A tryptophan, the only one in the target, sat just past a loop rich in aspartate and glycine, and around it lay our site. The target was a DUF2188 domain-containing protein from Pseudonocardiaceae.

Here was its sequence: MPTRHVRPDDSDRGGWVVATSRDSDSVESHATTQGEAVERARRALLDQGGGPLLVHGTDGNVREERSVG

We began with this helical minibinder of 82 residues: MSKKLEKKLFKEFQDVSGEIDQLMKLFEIGAATKETRKRLLKLIKEAKKLKKKLAGASPARRKFVKDVFKEVSDFYKEYLKQ

This is the structural model for those sequences.
Amino acid sequence: MPTRHVRPDDSDRGGWVVATSRDSDSVESHATTQGEAVERARRALLDQGGGPLLVHGTDGNVREERSVG
Amino acid sequence: MSKKLEKKLFKEFQDVSGEIDQLMKLFEIGAATKETRKRLLKLIKEAKKLKKKLAGASPARRKFVKDVFKEVSDFYKEYLKQ
Repeated sequence: MPTRHVRPDDSDRGGWVVATSRDSDSVESHATTQGEAVERARRALLDQGGGPLLVHGTDGNVREERSVG
Repeated sequence: MSKKLEKKLFKEFQDVSGEIDQLMKLFEIGAATKETRKRLLKLIKEAKKLKKKLAGASPARRKFVKDVFKEVSDFYKEYLKQ
């Protein structure tokens, strides 16, 4: 099953990115709010038949894990 | 302020804004409790303190802080003002 990560943007821009992995080139989109990033990740997972959604803090640690779908 | 301290404070602000976002969602879906409201107001107060400390931050970081508070202000009018 595909995974989506919602993690902080490390740049001065801030905000949150939706990514398929922890790698920098896996970013699909950027949102100002964590809530919007989560909704985008949820939608993407639903479109692909479900899967894990992981939300990270600024320390890189997973703060929340959901099963979507 | 030093670049290192600015980055630390900004990371703290990002984490606080993330929790604020999650609590605001609970109000939007009708799942908020009295404790949700109390926690959210505490986090907004903490975010205000961090905003003040970040007044000398880079323009991009200040813009992010401003955008977060615009969202919080709109939310407050809609869900907390009663």

Every complex was a computed model, and every binding outcome a prediction drawn from such models, with nothing measured. The binder met the target mainly through its first and third helices. Each variant was made from the best design so far, which I'll call the parent sequence.

The first variant was K25E/A60K. In the binder's first helix, K25 had formed a salt bridge with target E39, and in its third, A60 had rested against target D12. As far as predicted binding went, the pair was highly beneficial, and both changes were kept. E25 now paired with target R66, while K60 stayed against D12. Both new charges plausibly suited their neighbors, though their contributions could not be separated.

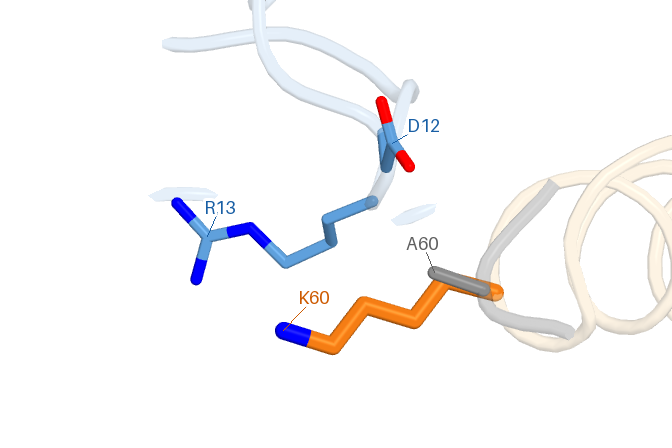
A60K beside target D12 and R13, with the old side chain gray, the new one orange and target residues blue. Here and below, any dashes link polar atoms that lie close in one sampled model; the description keeps to bonds found in a majority of the models.

Next came D15T/R61K. Binder D15 had hydrogen-bonded to both the backbone and side chain of target T58, and R61 had made a salt bridge with target D12. In this variant, predicted recognition of the target was far poorer. No reliable pose emerged, so I can only suggest that two polar anchors were disturbed.

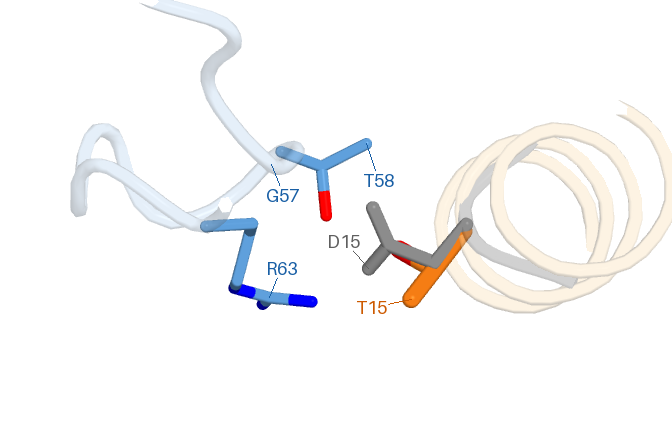
D15T laid onto the parent's pose, near target G57, T58 and R63.

Q14K/R61L replaced the same arginine, along with a glutamine that had hydrogen-bonded to the backbone of target D9 and G15. When binding was modeled, the result was a large loss relative to the parent sequence. The binder could not be placed with confidence. Leucine cannot form a salt bridge, and lysine lacks glutamine's amide, so either change might have been responsible.

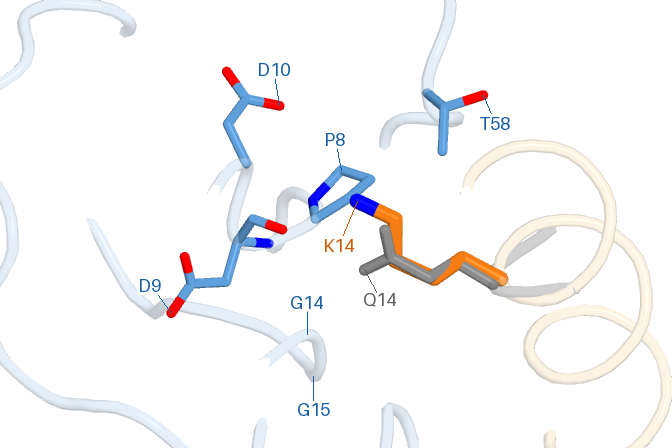
Q14K overlaid on the parent's pose, among target D9, D10, G14 and G15.

In K11T/S17V, the old lysine had leaned on target T58, and the serine had grazed target W16. For predicted binding, these changes were strongly detrimental. Binder T11 still reached T58, but V17 found no steady partner, and Q14 lost its bond to target D9, perhaps reflecting a shifted fit along the loop.

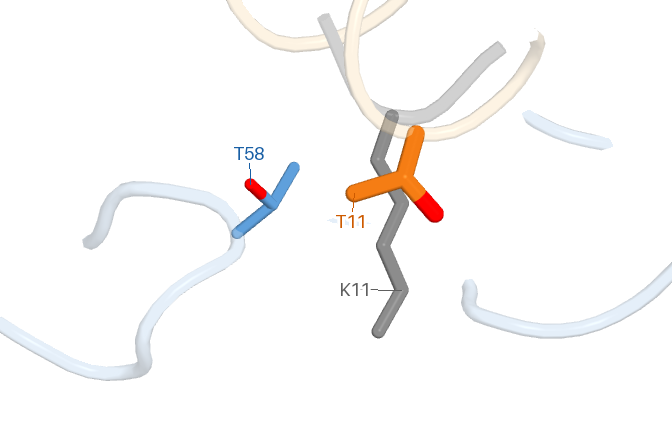
K11T next to target T58.

D21S/F64Y involved both helices. Binder D21 had touched target Q34 and bonded to its backbone, while F64 had lain across target G14, G15 and T32. Here recognition was predicted to be better, and this became the parent sequence. S21 stayed against Q34, and Y64 kept the ring's contacts while adding a hydrogen bond to the T32 backbone. That bond may have helped, as may shedding a negative charge near an acidic target.

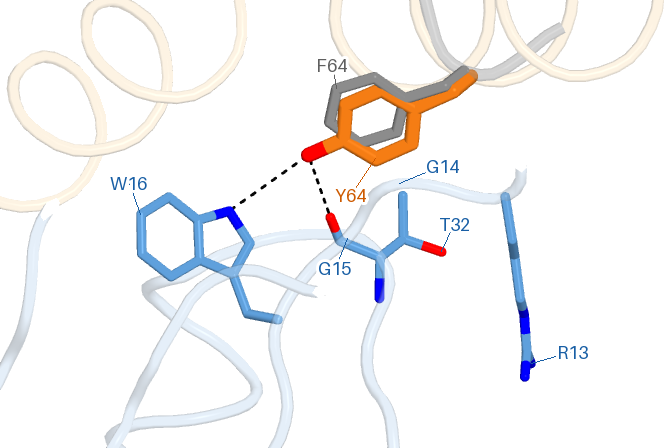
F64Y with target G14, G15, W16 and T32.

Then came S21N/Q22D, where the serine had contacted target Q34 and the glutamine had hydrogen-bonded to target E64. The computed result for binding was a steep loss against the parent sequence. There was no trustworthy pose to inspect, though an aspartate near E64 could have been repelled.

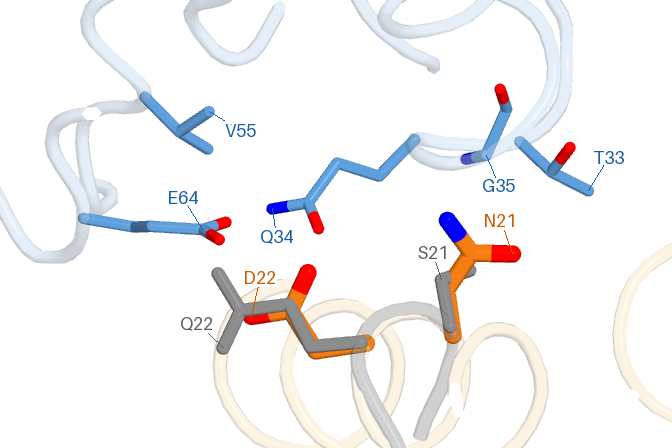
S21N/Q22D superimposed on the parent's pose, near target Q34, G35 and E64.

K11R was a single change, to the lysine resting on target T58. In terms of predicted binding it was beneficial, and it was carried forward. R11 kept the T58 contact and added a salt bridge to target D10, and binder K7 now paired with D10 too. Arginine's long reach and broad charged tip probably let it serve two target loops at once.

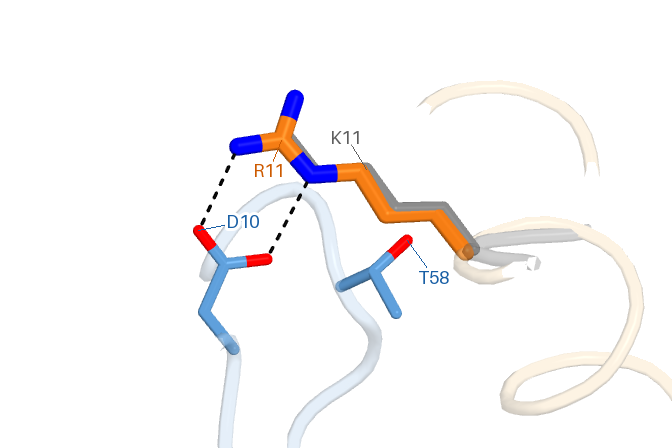
K11R with target D10 and T58.

K7N/D15H altered that lysine paired with target D10, together with the aspartate bonded to target T58. Modeled recognition was much poorer, and the binder's placement was uncertain. Both variants that replaced binder D15 had now fared badly, which suggested that its hydrogen bonds mattered, although each carried a second change.

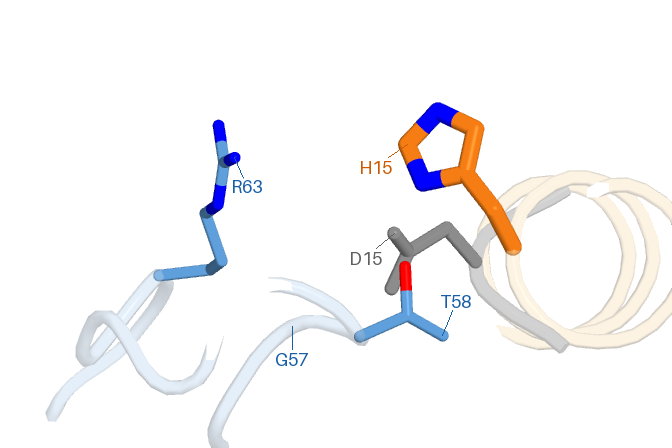
D15H near target G57, T58 and R63.

R61K/Y64S exchanged the arginine paired with target D12 and the ring covering target G14, G15 and T32. The binding prediction came out as a loss relative to the parent sequence. K61 only brushed D12, and S64 kept the bond to the T32 backbone but none of the packing. Lysine appeared a poor stand-in for arginine, and serine for a ring, but the blame could not be divided.

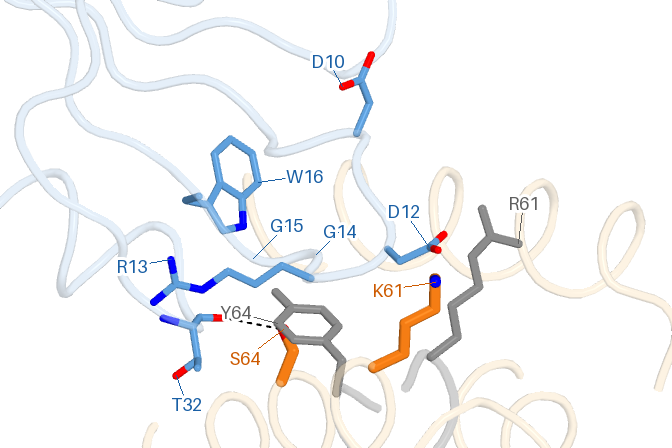
R61K/Y64S facing target D12, G14, G15 and T32.

In S21D/E25Q, the serine had touched target Q34 and bonded to the backbone of target G35. The glutamate had paired with target R66, despite lying near target E64. As for expected binding, the combination was very detrimental. Binder D21 preserved the serine's contacts, whereas Q25 scarcely reached R66. The missing salt bridge was a likely cause, though the restored charge at position 21 may have contributed.

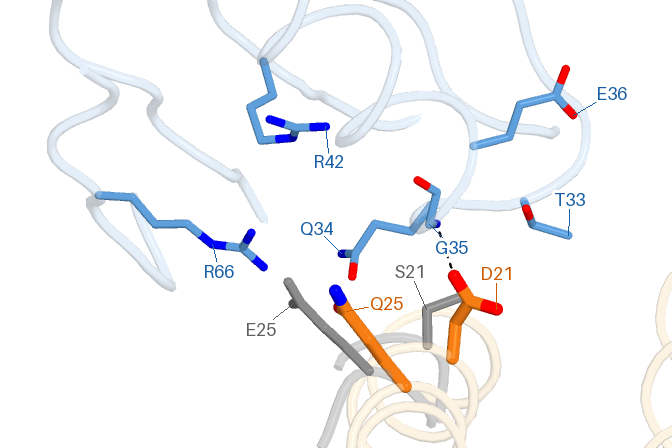
S21D/E25Q alongside target Q34, G35 and R66.

D67E lengthened a third-helix side chain that had only skimmed target T32. Predicted recognition was intact, at about the same level, and the parent sequence stayed as it was. E67 made equally faint contact, so the extra length apparently had little to act on.

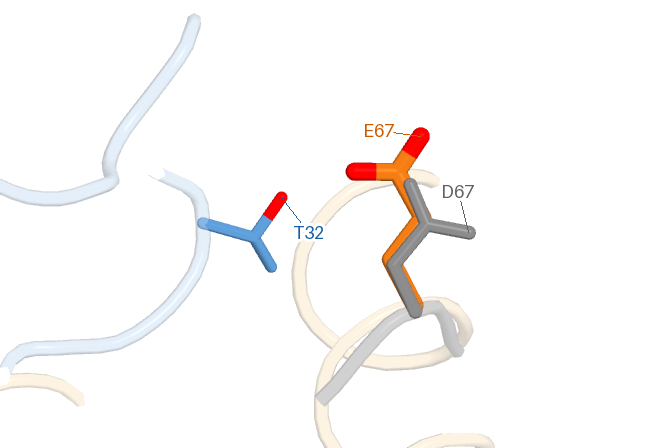
D67E beside target T32.

K7W/E25N replaced the binder's salt-bridge partners for target D10 and R66. When binding was computed, the result was a heavy loss against the parent sequence. W7 lay against D10, and N25 hardly met R66. Presumably, neutral contacts could not make up for two charge pairs.

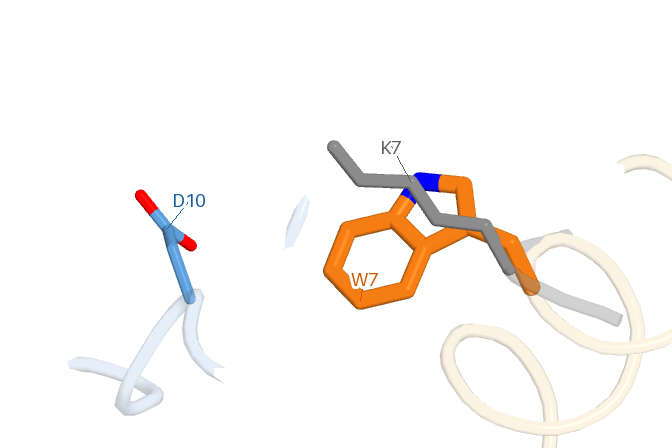
K7W next to target D10.

K7Y changed only the lysine paired with target D10. Where predicted binding was concerned, it was sharply detrimental. Y7 hydrogen-bonded to D10, while binder Q14 lost its packing on target G14 and S21 its bond to target G35. This single change suggested that position 7 needed positive charge, and that a hydrogen bond was not enough.

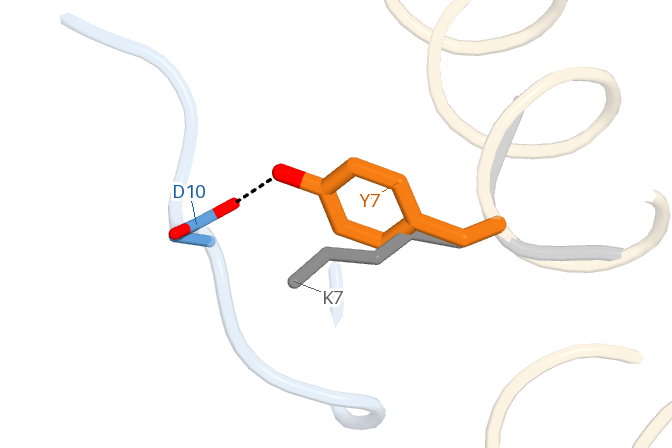
K7Y beside target D10.

F10S swapped out a binder phenylalanine that had lain on target G14. In this variant, recognition was expected to be poorer. S10 made no lasting contact, and binder Y64 lost its bond to target T32. Glycine leaves the backbone exposed, and a flat ring probably covered it as serine could not.

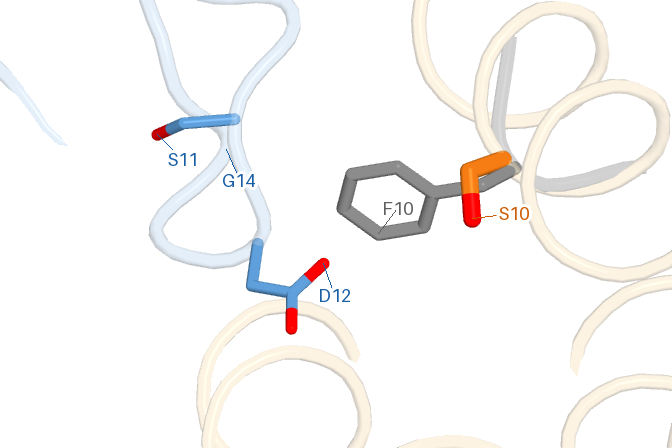
F10S near target S11, D12 and G14.

K7Y/G18L again replaced the lysine at target D10, this time with a change to a binder glycine lightly touching target W16 and Q34. The modeled result for binding was a large loss relative to the parent sequence, with no dependable pose. Leucine may have crowded the interface, but K7Y alone had been very costly, so the effect of G18L remained unknown.

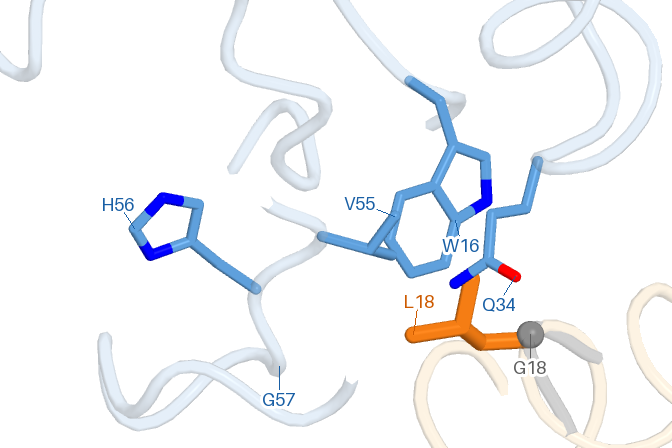
G18L laid onto the parent's pose, among target W16, Q34 and V55.

In S17I/K60R, the serine had just reached target W16, and the lysine had rested on target D12. For predicted binding, the pair was strongly detrimental. I17 held no steady contact, while R60 touched both D12 and target R13, bringing two positive charges together. Repulsion was one possible reason. Another was the branched, greasy residue at position 17, echoing the earlier valine.

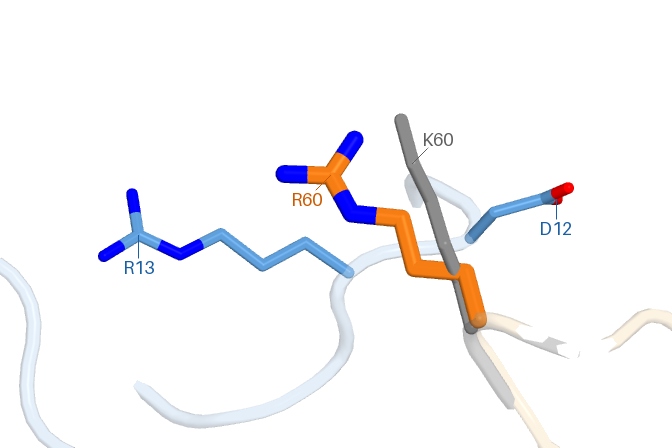
K60R with target D12 and R13.

The best design overall was therefore K11R/D21S/K25E/A60K/F64Y, with a confidently modeled interface and far better predicted binding than the start.

Its sequence was: MSKKLEKKLFREFQDVSGEISQLMELFEIGAATKETRKRLLKLIKEAKKLKKKLAGASPKRRKYVKDVFKEVSDFYKEYLKQ

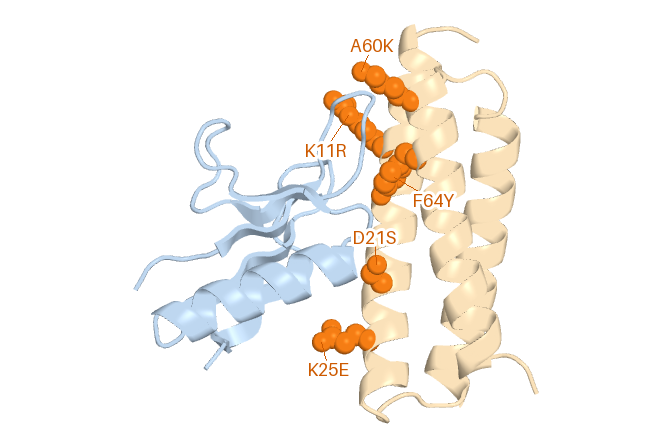
The whole final complex, with the target pale blue, the binder pale orange and side chains differing from the start as orange spheres.

So what did this target want from a binder? The predictions favored positive charge along its acidic loop: binder K7 and R11 at target D10, and binder R61, flanked by K60, at target D12. They favored the opposite charge at binder position 25, where glutamate met target R66. Aromatic rings, binder F10 and Y64, covered the loop's glycines, while binder Q14, D15 and a small S21 supplied hydrogen bonds to the target's backbone.

The predictions argued against neutral residues at binder positions 7 and 25, against trading either ring for serine, and against replacing Q14, D15 or R61. They also counseled caution over hydrophobic bulk at 17 or 18, aspartate at 22 and arginine at 60. The preferences at 7, 10 and 11 rested on single changes, while the others came from pairs and were less certain.